Shaping a minibinder against TBC1D23

The binder covers a surface of TBC1D23 made of an exposed beta strand and an adjoining stretch of helix. The strand offers backbone groups for hydrogen bonding, while the side chains around it combine nonpolar isoleucines with positively charged lysines and arginines. All structures and binding effects described here come from computation rather than measurement.

Target sequence: MDKSKRRQLYTRDSTAQLMALGSSGMTDERSEIGTVMLLKDISESKSTRFHCDCEHVKDSEQLIPSYLVVTDKYLYVLRMTEQENRYIVKLRRQISTIMKITKKARAPDVIKIEYGSRDQTDTHITDTDKFRIPKKADTFIHVLKSIRSSPSPPRSST

Starting binder, 85 residues: MISLLDELDKDEIQYYFGGDYIVEAYIEDNILYMSIYFPKTNKTKQILLELDDGDFEPIDEADLEKIDDKFYLTIDDETFEIEFI

Folding the sequences together gives this model.
């Protein structure tokens, strides 16, 4: 009981904060953070376009073992748990917000991704991720390019 | 103006994602190589620009701007219109 009061600023103990988050975030991208994903569900999902082991590179240059999943709309960064093939969603990025990807020829496994939005005169970067993706970095980039390159006609003909 | 390149070093390959185009860019032997892909038409435009003095300097102010179906590449203070034929 007393520990829930210490967490009310960031947890579900604040009804007003939880209701604001729940009315907007619980059905949005933030509702998946902290949820569990199983490798079999990732592998069997028809929306999964790519998945692999990686290292999430933090600003301190610390390498955190992670799992990447790419769907038609989202890039997920998952954290390993004590149970094999069970992951916790750490981050979710909208692929449509990717602005720039940078790779160095001398470090081809390391990918930097910048996310943001664009208005008519400026690009606004809101987030940056860096990953080390052994052997599969080029495939990862190709998949992201393919998703952004889909020239699908409108489905709303009715 | 949409800035395609924040900093481009001769050891870097950058992929820029515009609203309706994708750019791949790198520098080799003092030449800027750009490949601009247009998903709606499935066409690619390749651009090669010889840089005056840049084989030891990164390009800090290389921007690609789309205005009325035309693209304008700005390198430093010089702007180039990119023609699609």
């Amino acid at each position: 009981m007393d520990k829930s009061k210490r967490r009310q600023l960031y947890t579900r103990d604040s009804t007003a904060q939880l209701m604001a988050l729940g009315s907007s975030g619980m059905t949005d991208e933030r509702s998946e953070i902290g949820t569990v994903m199983l490798l079999k569900d990732i592998s069997e999902s028809k929306s999964t376009r790519f998945h692999c082991d990686c290292e999430h590179v933090k600003d301190s240059e610390q390498l955190i073992p992670s799992y990447l999943v790419v769907t038609d709309k989202y890039l997920y960064v998952l954290r390993m748990t004590e149970q094999e093939n069970r992951y916790i969603v750490k981050l979710r990025r909208q692929i449509s917000t990717i602005m720039k990807i940078t790779k160095k020829a001398r470090a081809p496994d390391v990918i930097k991704i910048e996310y943001g939005s664009r208005d008519q005169t400026d690009t606004h970067i809101t987030d940056t991720d860096k990953f080390r993706i052994p052997k599969k970095a080029d495939t990862f980039i190709h998949v992201l390019k393919s998703i952004r390159s889909s020239p699908s006609p409108p489905r709303s003909s009715t | 103006m949409i800035s395609l390149l924040d900093e481009l070093d001769k050891d870097e390959i950058q992929y820029y994602f515009g609203g309706d185009y994708i750019v791949e860019a790198y520098i080799e032997d003092n030449i800027l190589y750009m490949s601009i892909y247009f998903p709606k038409t499935n066409k690619t435009k390749q651009i090669l620009l010889e840089l005056d003095d840049g084989d030891f300097e990164p390009i800090d102010e290389a921007d690609l701007e789309k205005i009325d179906d035309k693209f304008y590449l700005t390198i430093d203070d010089e702007t180039f219109e990119i023609e699609f034929i």

At the start, the binder's second strand pairs with the target's strand: binder I13, Y15 and F17 form backbone hydrogen bonds with target K103, I101 and M99, respectively. Binder Y15 and F17 also reach the target's helix, where binder E24 forms a salt bridge with K145. Each candidate carries binder mutations made on the baseline, the best design so far, and is compared with it.

1. Changing F to A at position 17 is predicted to be highly deleterious. The phenylalanine nestles among target I98, M99, I101, K145 and R148, whereas with alanine the binder has no reliable placement on the target. A methyl group probably cannot replace the ring's broad contact with nonpolar atoms, which even lysine and arginine offer along their stems. The starting design remains the baseline.

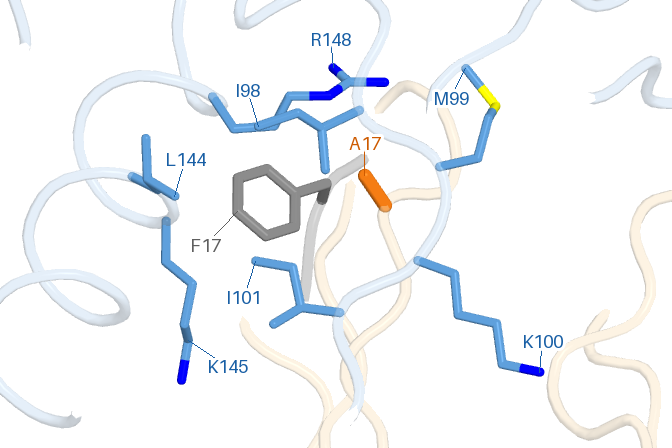
F to A at position 17, with the old side chain gray, the new one orange and target residues, including I98, I101 and K145, blue. Throughout, dashed lines are the polar contacts of just the one model drawn; the text follows the consensus of the predictions, so the two can differ.

2. With P to I at position 39, the candidate is expected to be a stronger binder. This loop residue rests against S149 in the target's helix both before and after, so no new partner explains the gain. Isoleucine may fit the surface more closely, or removing proline's backbone constraint may let the loop settle. This candidate becomes the baseline.

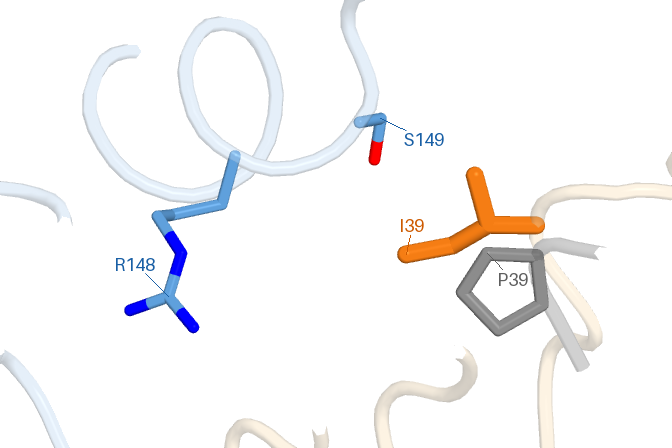
P to I at position 39 beside target R148 and S149, with the old binder laid onto the new pose.

3. The next candidate combines F to V at position 17, I to Y at position 39 and E to Y at position 78, and is predicted to bind far worse. Its position on the target becomes uncertain. Binder E78 has no stable contact to lose, but F17 and I39 both touch the target. Losing the phenyl ring is a plausible cause, although the mutations cannot be separated. None is kept.

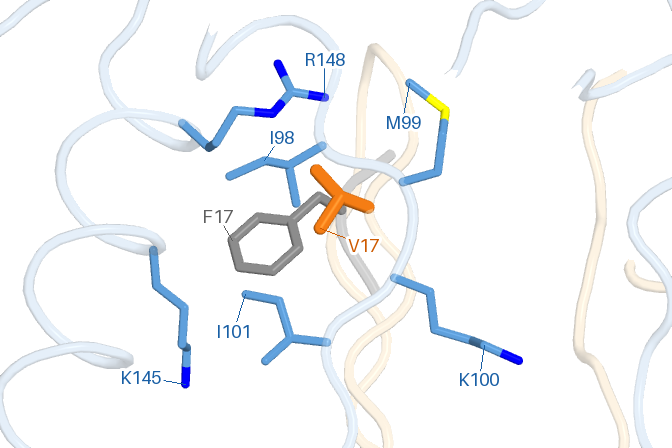
F to V at position 17 among target I98, M99, I101, K145 and R148.

4. Replacing E with Y at position 61 is predicted to be neutral. Neither side chain, on the binder's sixth strand, makes lasting contact with the target, which may explain why trading a charge for a ring matters so little. The modelled pose moves, but the baseline stays as it is.

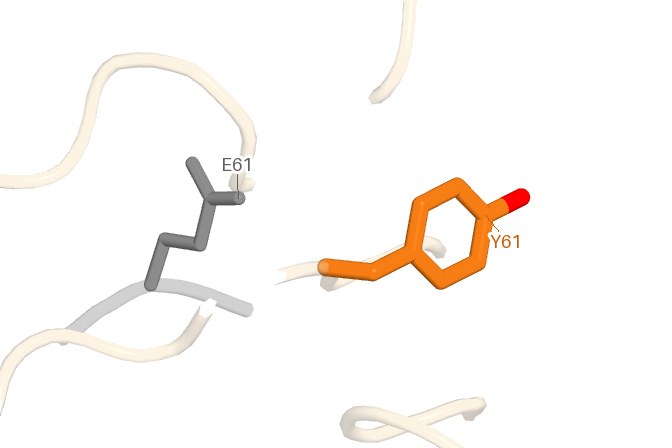
E to Y at position 61, with the old binder laid onto the new pose and no target residue near enough to draw.

5. Together, Q to M at position 14, Y to A at position 16 and F to L at position 17 are predicted to be strongly deleterious. In the baseline, binder Q14 lies against target T102 and binder Y16 hydrogen-bonds to target R118. The candidate finds no dependable pose and is dropped. Leucine preserves nonpolar character at position 17, but that is not enough in this combination.

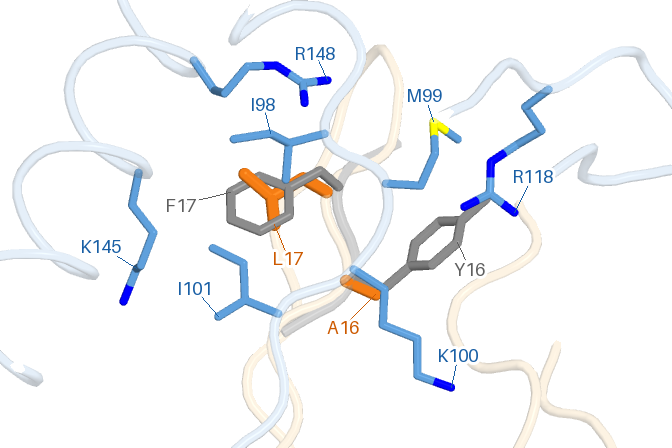
F to L at position 17 and Y to A at position 16, near target M99, I101, R118 and K145.

6. A candidate with E to Y at position 12, Q to M at position 14 and F to R at position 17 is expected to be a much weaker binder. No convincing complex emerges, and the baseline holds. The mutations remove the acid that pairs with target K104 and put a positive charge where the ring meets target K145 and R148. Either could plausibly hurt.

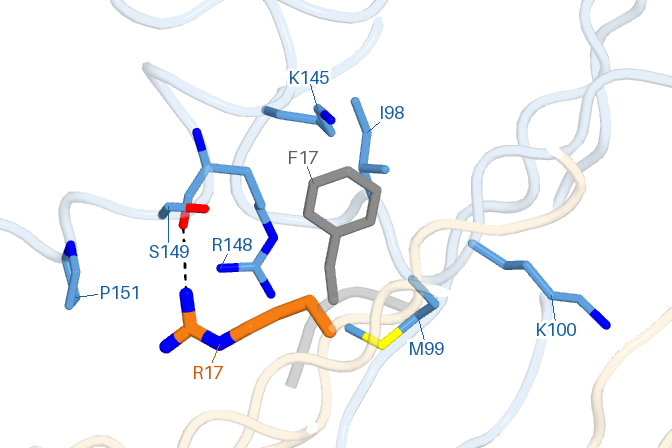
F to R at position 17 near target I98, M99, K145, R148 and S149.

7. With Q to I at position 14 and Q to N at position 46, the design is predicted to bind better. Binder Q14 sits against target T102, while the new isoleucine only grazes I101 and T102. Position 46, on the fifth strand, has no consistent contact in either form. The contacts do not explain the gain, though isoleucine's preference for beta structure might steady the pairing strand. Both mutations enter the baseline.

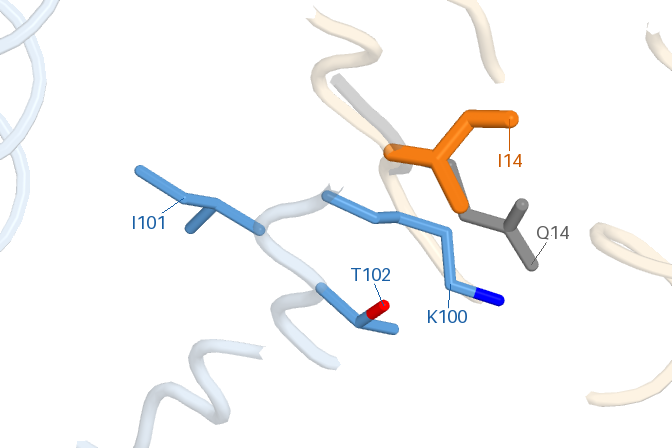
Q to I at position 14 opposite target K100, I101 and T102.

8. Pairing F to W at position 17 with E to M at position 24 is predicted to be very deleterious. The binder can no longer be placed with confidence. Tryptophan is aromatic but may be too bulky for the space phenylalanine occupies, and methionine cannot keep the salt bridge to target K145. Their separate effects are unknown, and both are discarded.

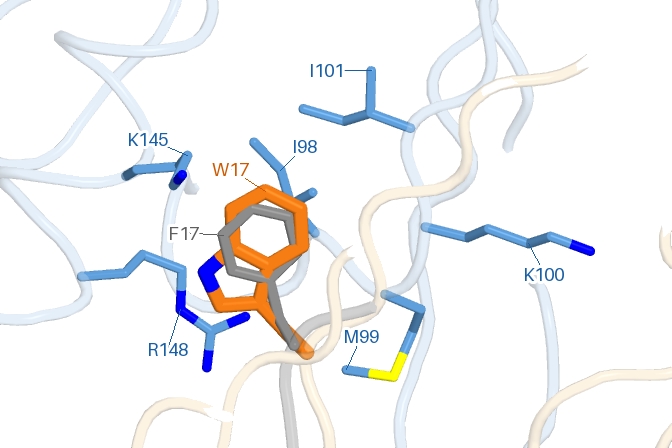
F to W at position 17 among target I98, M99, I101, K145 and R148.

9. After Y to Q at position 15 and F to N at position 17, the candidate is predicted to bind much worse. Binder Y15 normally covers target I101, I141 and K145, sharing part of that patch with binder F17. With both rings replaced, no trustworthy pose remains, probably because small polar amides cover nonpolar surface poorly. The baseline is unchanged.

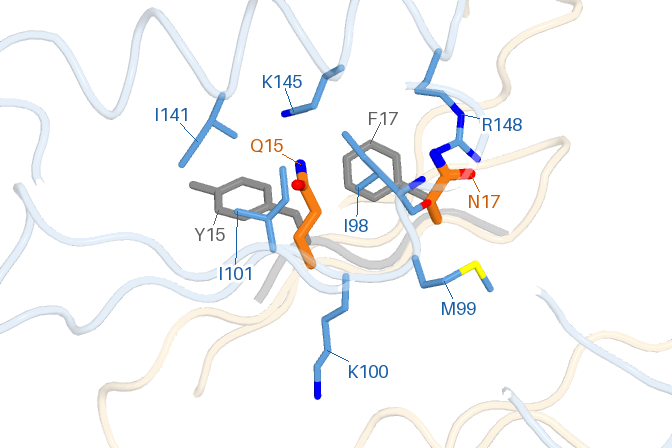
Y to Q at position 15 and F to N at position 17, laid onto the earlier pose near target I101, I141 and K145.

10. Combining E to L at position 12, F to V at position 17 and Y to F at position 37 is expected to give a far weaker binder. Binder Y37 only brushes target S149, so the larger sacrifices appear to be the salt bridge to target K104 and the ring at position 17. The new arrangement is too uncertain to interpret, and the candidate is set aside.

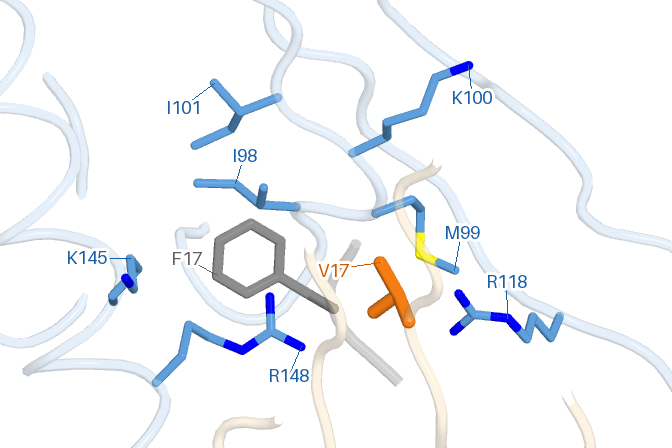
F to V at position 17, laid onto the earlier pose near target I98, M99, I101 and R118.

11. The mutations Y to D at position 16 and F to V at position 17 are predicted to be severely deleterious. Aspartate could in principle pair with target R118, the tyrosine's hydrogen-bond partner, but no settled pose supports that idea. Valine suits strands yet probably lacks the reach of phenylalanine. Neither is carried forward.

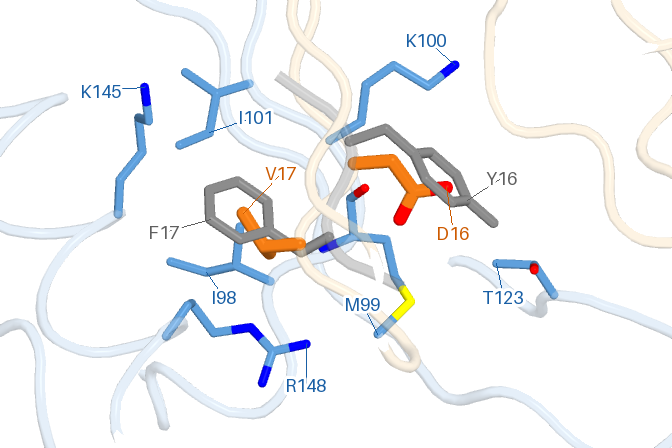
Y to D at position 16 and F to V at position 17, near target M99, I101, T123 and R148.

12. With I to E at position 13 and I to V at position 14, the candidate is predicted to bind worse. Binder E13 keeps the backbone hydrogen bond to target K103 and adds a salt bridge to it. Binder V14 leans on target K100, where isoleucine lightly touches I101 and T102. These apparent gains do not explain the decline, so an extra salt bridge is no guarantee of progress. The baseline stands.

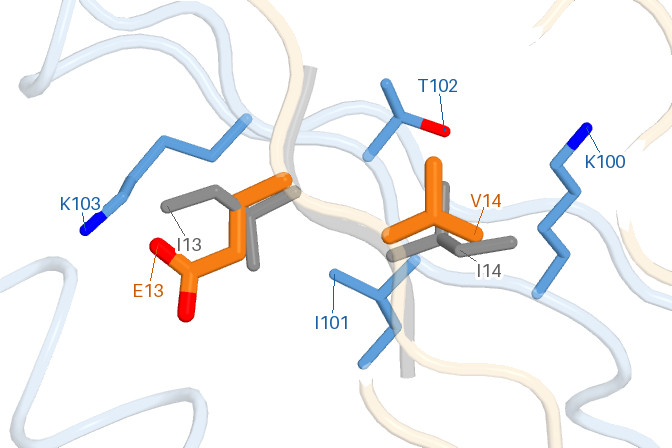
I to E at position 13 and I to V at position 14 along target K100 to K103, with the old binder laid onto the new pose.

13. Changing Y to F at position 16 is predicted to leave binding about the same. Removing the hydroxyl removes the hydrogen bond to target R118, and in a shifted pose the ring just skims target M99 and R118. That bond therefore seems dispensable here, at least while a ring remains. The baseline keeps tyrosine.

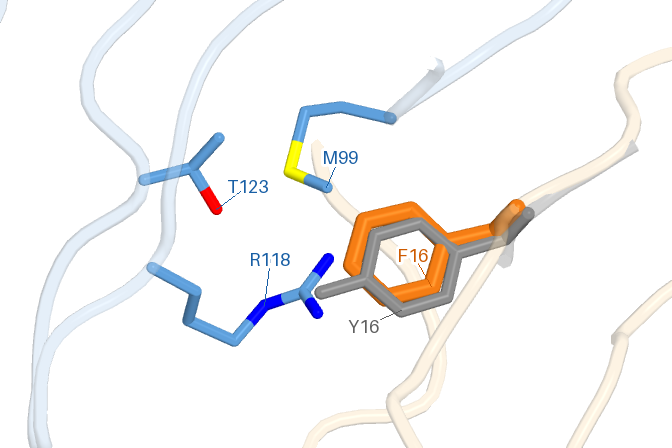
Y to F at position 16 near target M99, R118 and T123.

14. A candidate bearing S to K at position 3, I to T at position 13 and P to K at position 58 is expected to be a much stronger binder. Threonine retains the backbone hydrogen bond to target K103, and positions 3 and 58 make no persistent contact before or after. The new contacts arise elsewhere: binder D6 and E7 gain backbone hydrogen bonds to target K100, and D6 also forms a salt bridge with it. The binder's first strand may sit more favorably, but no single mutation can take the credit. All three join the baseline.

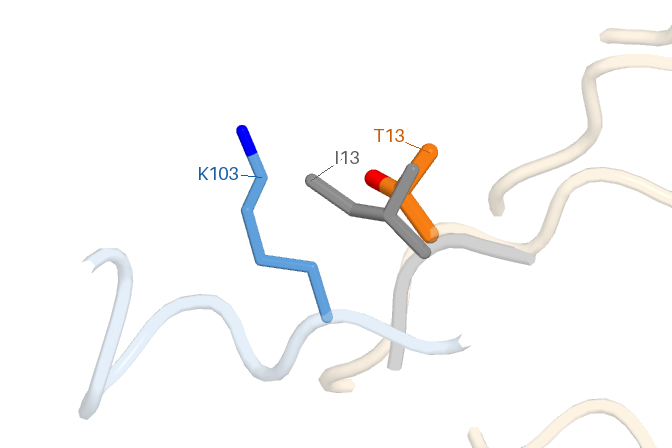
I to T at position 13 beside target K103.

15. Introducing D to E at position 6, I to Q at position 14 and Y to P at position 37 yields a design predicted to bind far worse. Baseline residues D6 and I14 both engage target K100, and I14 also meets T102, but the candidate has no well-defined pose. The longer acid may misalign the salt bridge, while proline, lacking a backbone NH, may disrupt the binder's fourth strand. None is retained.

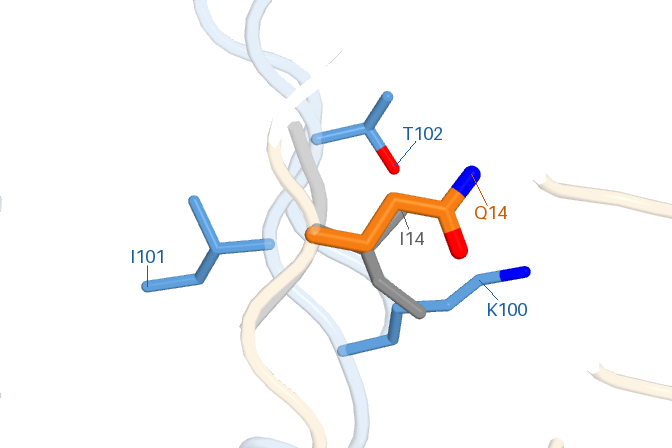
I to Q at position 14 opposite target K100, I101 and T102.

16. Jointly, E to T at position 12, Y to L at position 21 and K to E at position 40 are predicted to be highly deleterious. Position 12 trades its contact with target T102 and salt bridge with K104 for a hydrogen bond to K104. The other two sites have no regular target partner in either form. Binder I22 gains contact with target R148, but binder D6 and E7 lose their backbone hydrogen bonds to K100. The losses apparently dominate, and the baseline stays.

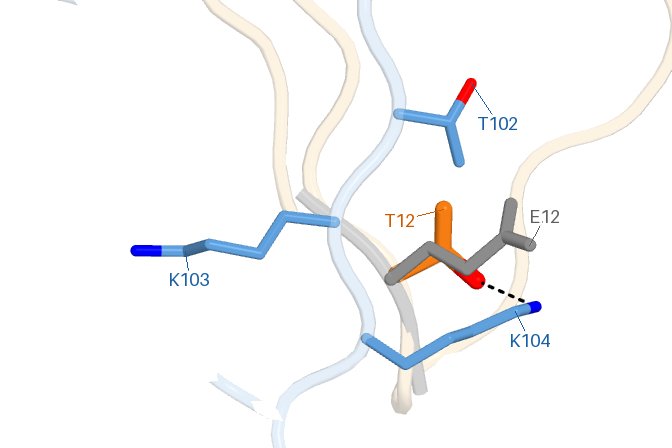
E to T at position 12 beside target T102, K103 and K104.

17. On its own, E to T at position 12 is expected to make a much weaker binder. Again a hydrogen bond to target K104 replaces the salt bridge and the T102 contact. Binder E7 loses its backbone hydrogen bond to target K100, and binder Y16 no longer rests on target R118. New contacts from binder I2, K3 and E7 to target I125, K100 and K112, respectively, do not compensate. This mutation alone suffices for a large decline, suggesting that glutamate's charge and reach matter. It is not kept.

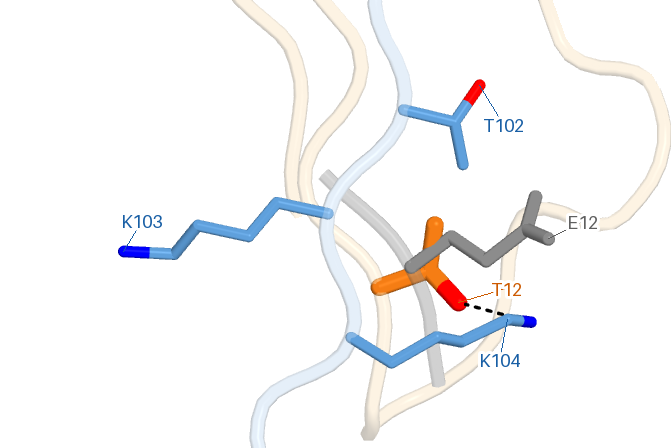
E to T at position 12 as a single mutation, with target T102, K103 and K104.

The best design is candidate 14, which is predicted to bind far better than the start. It carries P to I at position 39, Q to I at position 14, Q to N at position 46, S to K at position 3, I to T at position 13 and P to K at position 58.

Final binder: MIKLLDELDKDETIYYFGGDYIVEAYIEDNILYMSIYFIKTNKTKNILLELDDGDFEKIDEADLEKIDDKFYLTIDDETFEIEFI

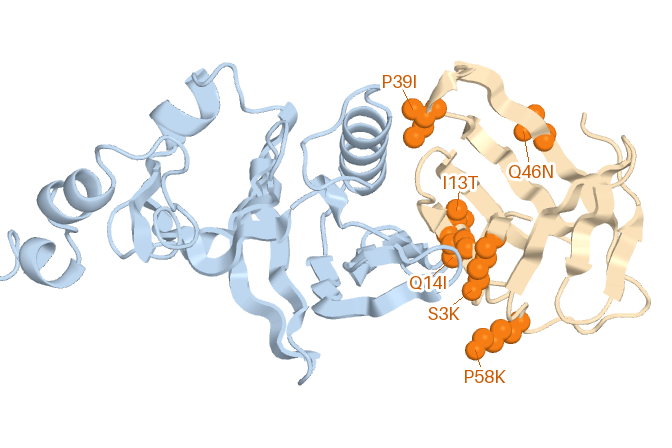
The final complex, with the target pale blue, the binder pale orange and side chains that differ from the start as orange spheres.

The predictions favor a binder that pairs a strand with target M99 to K103 and lays aromatic rings between that strand and the helix. Phenylalanine at position 17 is the clearest preference: every candidate replacing it loses a reliable pose, although only alanine is tested alone. Binder Y15 shares this patch but is never changed by itself, while position 16 accepts tyrosine or phenylalanine.

Around these rings, the predictions favor acids facing the target's lysines. The evidence is best for binder E12 with target K104, and less direct for D6 with K100 and E24 with K145. Isoleucine is preferred to proline at position 39, and the strand-friendly T13 and I14 belong to favorable combinations without being shown to cause the gains. The changes to avoid are replacing F17, shortening E12 to threonine and, more tentatively, placing proline within a strand.